# Shaping a minibinder for an SMI1/KNR4 family protein

The target is an SMI1/KNR4 family protein.

Target sequence: MAEGRVPPAPQAPAVLSRRARNFVAAHGLRVPRRDIRPHRNLWLEHGIPAAEIDRAVAFQERWGGIALPPAPAYEGGPRVLEAEVPESPAADGWRFPAGDCRVSMAYEFMIGPRGEFGIYADHWTPLHASTEGWVEALALAHHAGHWATTVTKIKGDAVEELDLDGFEPVAEVQGLTDTWWRGKDSLIAVYSGEAVGLDAPQCREAHVYGGLGKHGLEGV

Starting binder sequence: MRRFERIRKKFLDALGNPLYFERDVRKFARNADDEDIEFVIREVIPEFSEEQRRRFFEALRER

Computed backbone of the complex, before any changes:
């Protein structure tokens, strides 16, 4: 029977917040994923350290085949989270791909040597300290978009004019390049990763979620 | 274009390593738009060996 196998719902990792776990469970889809384990001997023969192969395998076991709703920045983020062969070391250590782009090949999503989620274009630009951090930010953006009565997108030099006085950082979702700010009735996400990674300040953007109410700010 | 320069560099860096050439070809076949394909055929294919050219077009046909 064609329906005898039902794909399991994505299972949120234990380190995710309740919001992020619920987000993955409710909106994540698990699609068929490649089994990268058979490539171990070939990768070892090409000089890829066993520890780096193990990191890629662990990522694939935890995240492989999970498709999340599009991120509001980075051209939507990866289409499907999925590990690929680790790349030769640069000055900043080994990395492996984290999933194909949705739109253009302007940069690659990658997992850094300390588990960072980031992009590689002209240089390595870690966006979040972990994949969980990327997912936390995505979950908060999804939540904010659902509750906001207004969403204003600001780009380039106009981002520098935002007055964040009176805003508090949302510590649980602060990334390495991307920051979140809570106001009285609003949230602001500031996305700087493309600006850094492409040496293109005009790519910096901010999304202002207004009119959130108590439900929109709950748990923030 | 900076995007095209990055695509070119990625392929050229992989020419001497079959593992990375194969990975890059598969990723390109899955993700490239028509402009990307035209660029690679015009500006990058001349650097491929005959075997690499054959694999590249095979991957595109399979996408």

However plausible they look, the structures and binding effects described here are computed predictions, not measurements.

## The target loop around V85 and E87

Trial 1. Is the binder variant carrying I7V, Y20N and R23F predicted to bind the target more strongly or more weakly?

Result: Predicted to bind far more weakly, so the starting design remains the incumbent, the best design so far.

In the starting binder's second helix, Y20 and R23 lie against the target's E84 to E87 stretch and hydrogen-bond to its backbone, while I7 in the first helix grazes target M105. The variant cannot be placed reliably on the target. Losing an aromatic ring and a positive charge beside this acidic loop could be responsible, but no substitution is tested alone.

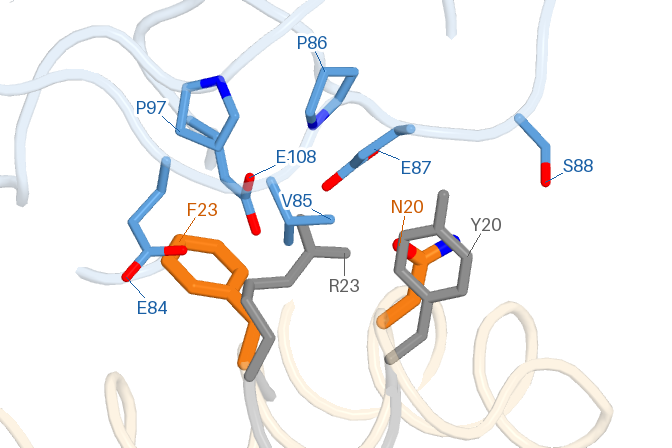
R23F and Y20N beside target E84 to S88, P97 and E108, with old side chains in gray, new ones in orange and target residues in blue. In every panel, a dashed line is a polar contact in that particular model; the description keeps to bonds found in a majority of the models.

Trial 2. Does K10R tighten or loosen the binder's modelled grip?

Result: It tightens the modelled grip, and this variant becomes the incumbent.

K10, in the binder's first helix, forms salt bridges with target E87 and E108. Arginine keeps both and also rests against target Y120. Its broad, flat charged group probably suits a spot where acids sit beside an aromatic ring.

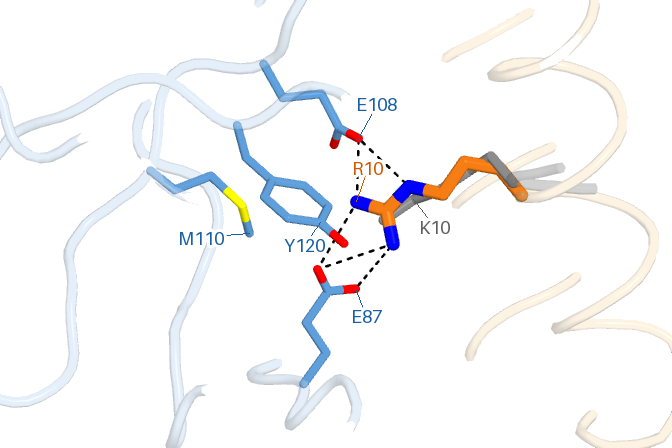
K10R with target E87, E108, M110 and Y120.

Trial 3. True or false: compared with the incumbent, L19V plus Y20H changes predicted binding very little.

Result: False; predicted binding improves, and both substitutions are carried forward.

In the second helix, V19 keeps leucine's contacts with target W43, H46 and V85 and adds L42. Binder H20 no longer packs against target P86 as tyrosine did, but retains the hydrogen bond to its backbone. Binder N17 and P18 now engage target H46, and binder K9 hydrogen-bonds to target Y120. The smaller side chains may let this end of the helix settle closer, though their contributions cannot be separated.

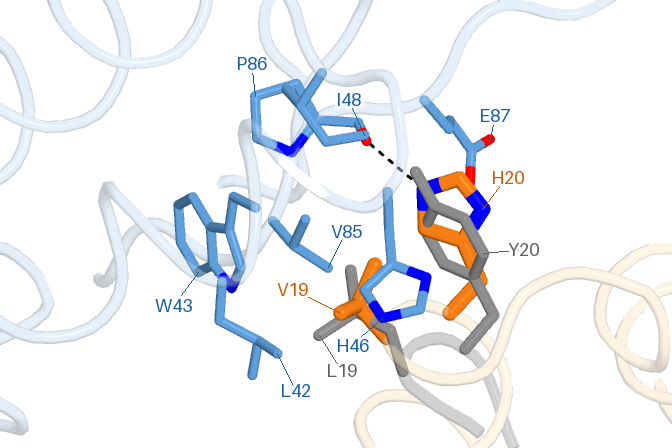
L19V and Y20H among target L42, W43, H46, I48 and V85 to E87.

## The surface around target M105

Trial 4. Is the variant with D33N and D36E expected to keep, gain or lose binding?

Result: Expected to lose binding, so the incumbent stays.

Binder position 33, in a loop, has no lasting contact as either residue, and position 36, in the third helix, only brushes target M105 before and after. Binder K9 and R10 both lose their contacts with target Y120. That may account for the decline, but the link to these substitutions is unclear.

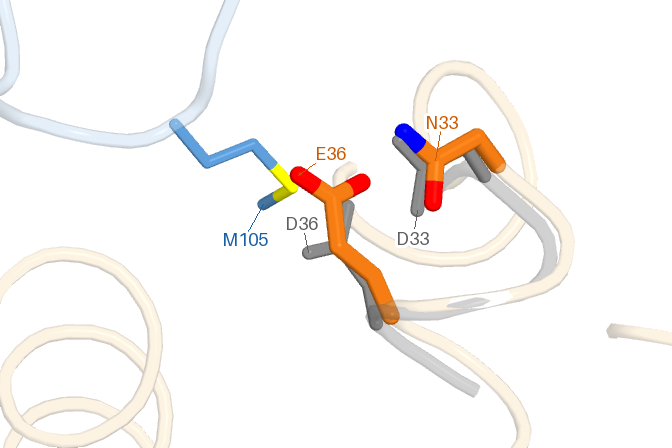
D36E and D33N, shown with target M105.

Trial 5. Could D24Y together with D36E boost the binder's affinity?

Result: No, predicted affinity falls sharply, and the pair is dropped.

In the second helix, D24 has no stable partner, whereas Y24 just reaches target V103. Binder E36 gains a hydrogen bond to target S104. The binder also shifts: its R3 and R6 pick up contacts with target S104, while its R2 and R6 lose their salt bridges to target D122. The new contacts seem a poor exchange for those charge pairs.

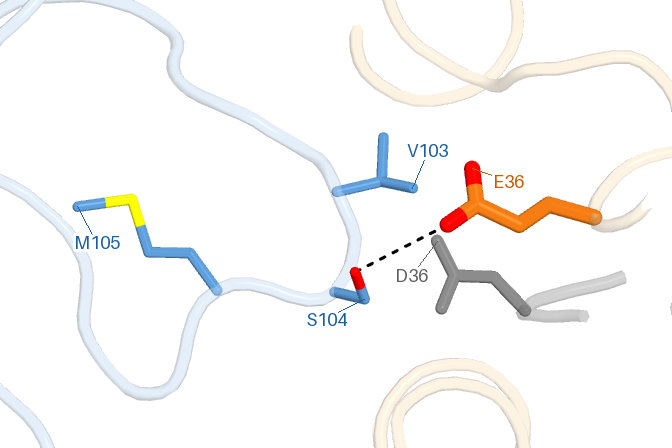
D36E with target V103, S104 and M105.

Trial 6. What happens to binding with D36E alone?

Result: It is predicted to go down steeply, leaving the incumbent in place.

Glutamate carries the same charge as aspartate on a chain one carbon longer, and either residue only skims target M105. The substitution is costly in this background, but the contacts do not explain why.

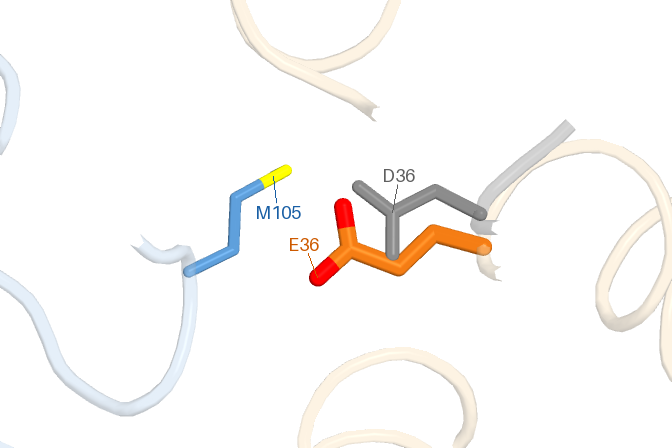
D36E beside target M105.

Trial 7. Is the combination of R3K, L15A and D36E predicted to strengthen or weaken binding?

Result: Neither; predicted binding stays about the same, and the incumbent is retained.

In the first helix, R3 makes only glancing contact with target S104 to A106, while K3 nestles against M105 and A106. Binder position 15 stays off the interface, and E36 now leans on target M105. Since D36E alone is so costly, R3K, L15A or both appear to compensate. Lysine's closer fit is a plausible reason.

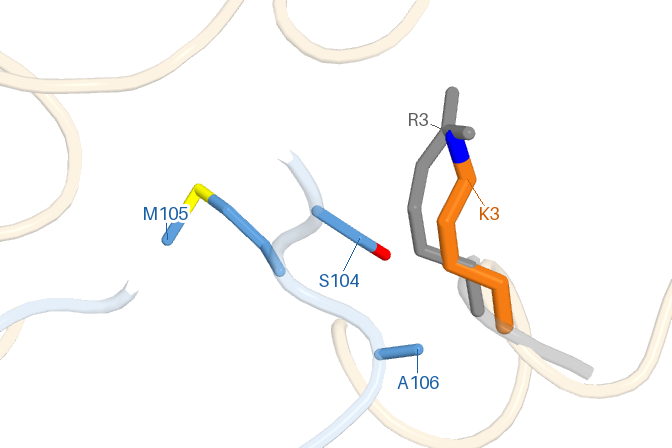
R3K with target S104, M105 and A106.

Trial 8. Do R3K, D24Y and R30E tighten or loosen the binder's grip?

Result: Neither, the computed grip is essentially unchanged, and the incumbent holds.

Binder K3 again meets target M105 and A106, and binder Y24 also settles against M105. Further along the second helix, however, R30E turns a salt bridge with target D100 into a meeting of two negative charges. Binder K27 switches its salt bridge from target E108 to D100. Better packing and poorer charge pairing may be cancelling out.

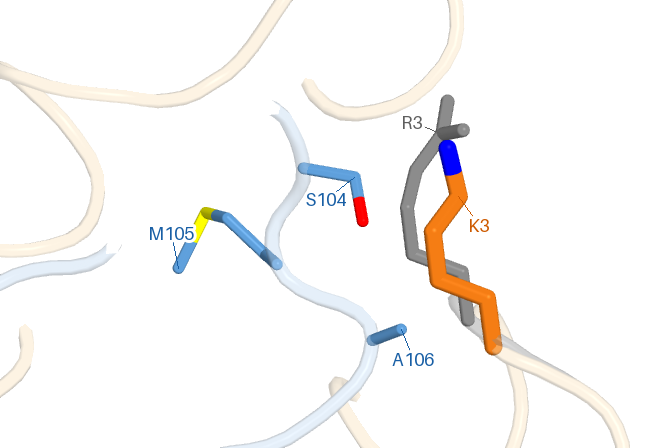
R3K alongside the target's S104 to A106 segment.

Trial 9. True or false: R3K, D13E and D24Y together leave predicted binding close to the incumbent's.

Result: False; predicted binding improves, and all three enter the incumbent.

Binder K3 lies against target M105 and A106, and binder Y24 against target M105 and E108. In the first helix, D13 has no persistent contact, but the longer E13 reaches target P89 and hydrogen-bonds to Y120, despite approaching the like charge of E87. At target D122, contacts from binder M1 replace the R2 salt bridge. The advantage over trial 8 could come from adding E13, keeping R30 or both.

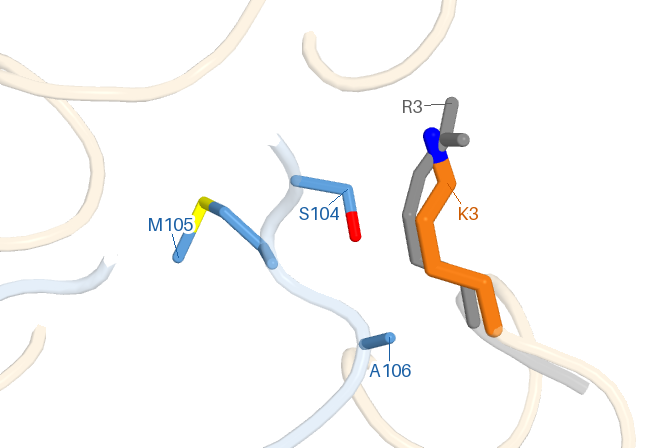
R3K next to target S104, M105 and A106.

## The acidic patch and target Y120

Trial 10. Should we expect the variant with E13K and F28M to keep, gain or lose binding?

Result: It is predicted to lose a great deal, and neither substitution is kept.

A lysine near target E87 sounds attractive, yet binder K13 forms no salt bridge, gives up target Y120 and scarcely reaches P89. In the second helix, position 28 moves from target M105 to V103, and binder K3 also leaves M105. Loosening the contacts at both Y120 and M105 of the target probably outweighs the new ones around V103.

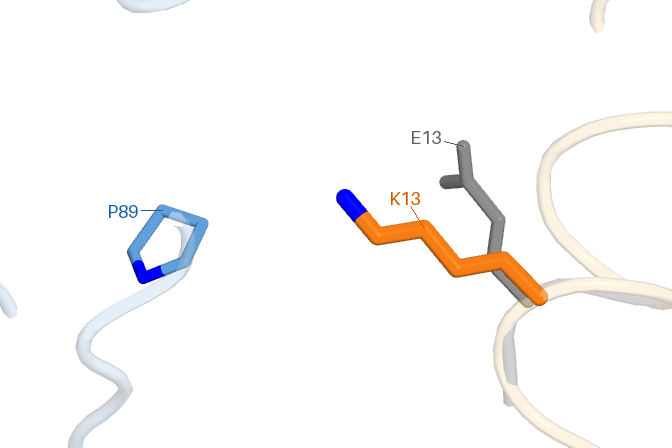
E13K near target P89, with the old binder laid onto the new pose.

Trial 11. Could R10L, P18M and R23K raise affinity for the target?

Result: No, they greatly reduce predicted affinity, and the incumbent stands.

In the incumbent, R10 and R23 each form salt bridges with target E87 and E108, while P18, at the start of the second helix, sits against target H46. No dependable bound arrangement emerges for the variant. Leucine cannot pair with acids, which makes R10L a natural suspect, but the other substitutions may contribute.

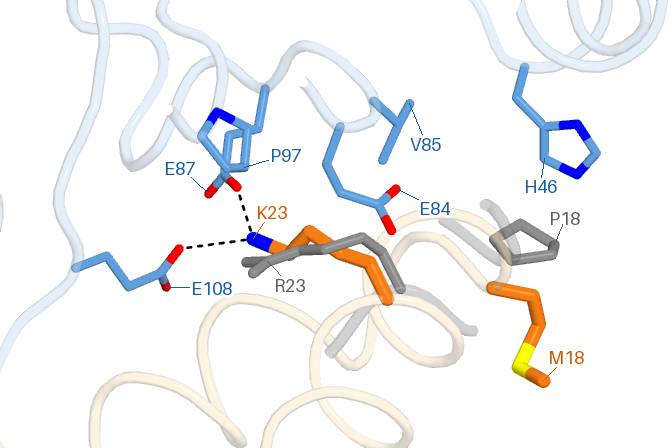
R23K and P18M with target H46, E84, V85, E87, P97 and E108.

Trial 12. What happens to binding with R6Y and N31Y?

Result: It is predicted to stay about level, so the incumbent is unchanged.

In the first helix, R6 forms a salt bridge with target D122 and a hydrogen bond to the A106 backbone. Tyrosine trades these for packing along target M105 to E108 and hydrogen bonds to E108 and the Y120 backbone. In the second helix, Y31 keeps asparagine's hydrogen bond to target D100 but loses the one to R79. Binder Y24 also loses its packing, so gains and losses seem to balance.

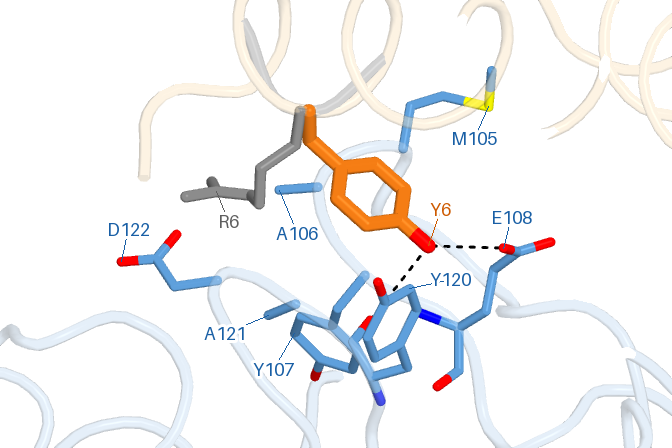
R6Y among target M105 to E108 and Y120 to D122.

Trial 13. Are N17H and R23K predicted to strengthen or weaken binding?

Result: Predicted to weaken it greatly, and both are discarded.

N17, in the loop between the binder's first two helices, hydrogen-bonds to the backbone of target H46, whereas histidine finds no lasting partner. Binder K23 keeps the salt bridge to target E87 but loses E108 and P97. Binder M1 also lets go of target D122. Any of these losses could matter, and the trial does not separate them.

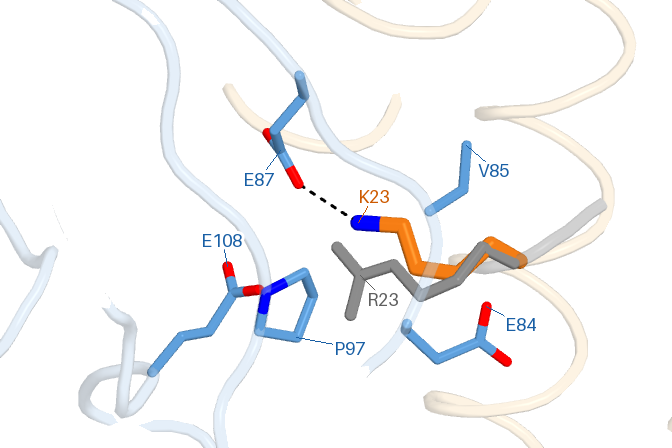
R23K with target E84, V85, E87, P97 and E108.

Trial 14. Does R6Y paired with Y24N weaken or strengthen the binder's hold?

Result: Neither, the modelled hold is much the same, and the incumbent carries on.

Binder Y6 again exchanges the salt bridge to target D122 for broad packing and hydrogen bonds to target E108 and the Y120 backbone. The shorter N24 gives up tyrosine's contacts with target M105 and E108. Either binder Y6 offsets that loss, or Y24 adds little when Y6 is present, as its lost packing in trial 12 suggests.

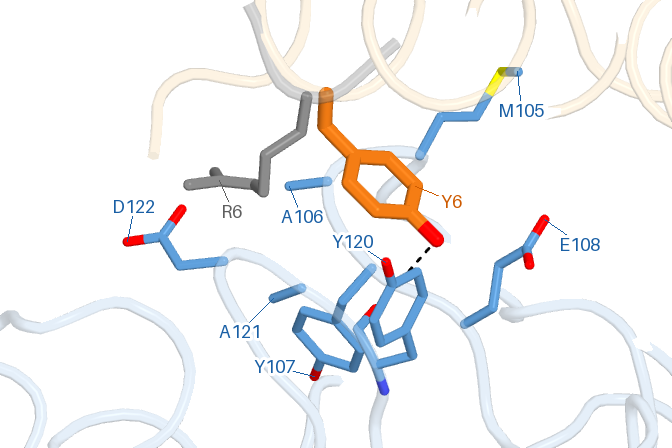
R6Y with target M105, A106, Y107, E108, Y120, A121 and D122.

Trial 15. True or false: K3R, E13Y and R23K make little difference to predicted binding relative to the incumbent.

Result: False; predicted binding deteriorates severely, and the incumbent remains.

Restoring arginine at binder position 3 replaces packing against target M105 and A106 with faint contact. Binder Y13 leaves target Y120 to lie along E87 to P89, hydrogen-bonding to the S88 backbone. Binder M1 loses target D122. Here K23 keeps all of arginine's partners, so lost salt bridges at position 23 cannot explain every setback involving R23K.

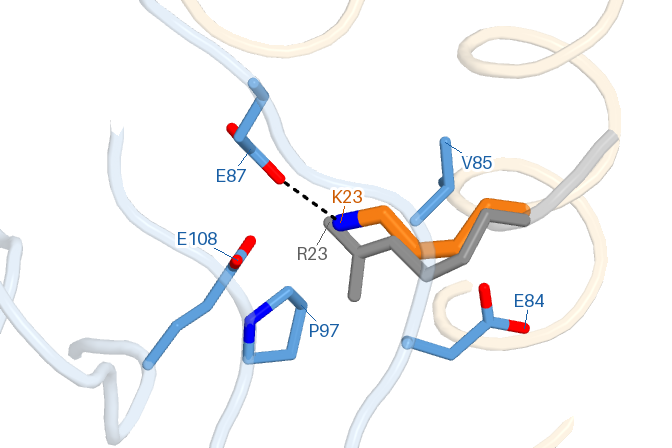
R23K beside target E84, V85, E87, P97 and E108.

## The whole interface

The best design overall comes from trial 9. It carries R3K, K10R, D13E, L19V, Y20H and D24Y, and is predicted to bind far better than the starting design.

Final binder sequence: MRKFERIRKRFLEALGNPVHFERYVRKFARNADDEDIEFVIREVIPEFSEEQRRRFFEALRER

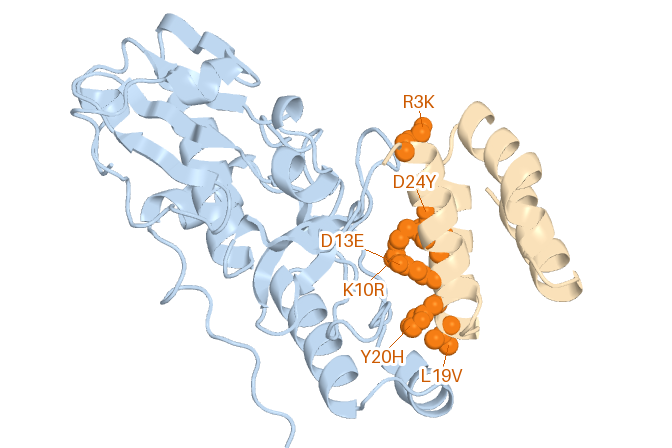
The final complex, with the target in pale blue, the binder in pale orange and side chains that differ from the start as orange spheres.

The predictions favor positive side chains facing the target's acids: binder R10 and R23 at E87 and E108, K27 at E108, R26 at E84 and R30 at D100. Arginine at position 10 is the only gain traced to a single substitution. Every variant replacing R23 fares far worse, though each also has other changes.

Around these charges, the predictions favor close packing. That means a compact hydrophobic V19 against target L42, W43 and H46, with binder N17 and H20 hydrogen-bonding to the target backbone. Binder K3, Y24 and F28 gather around target M105, and binder E13 reaches target Y120. These preferences rest on combined substitutions, and positions 6, 24 and 31 show some latitude.

The predictions argue against removing the binder's central arginines, giving up its contacts with target Y120, or assuming that a conservative swap such as D36E is harmless because it sits at the edge of the interface.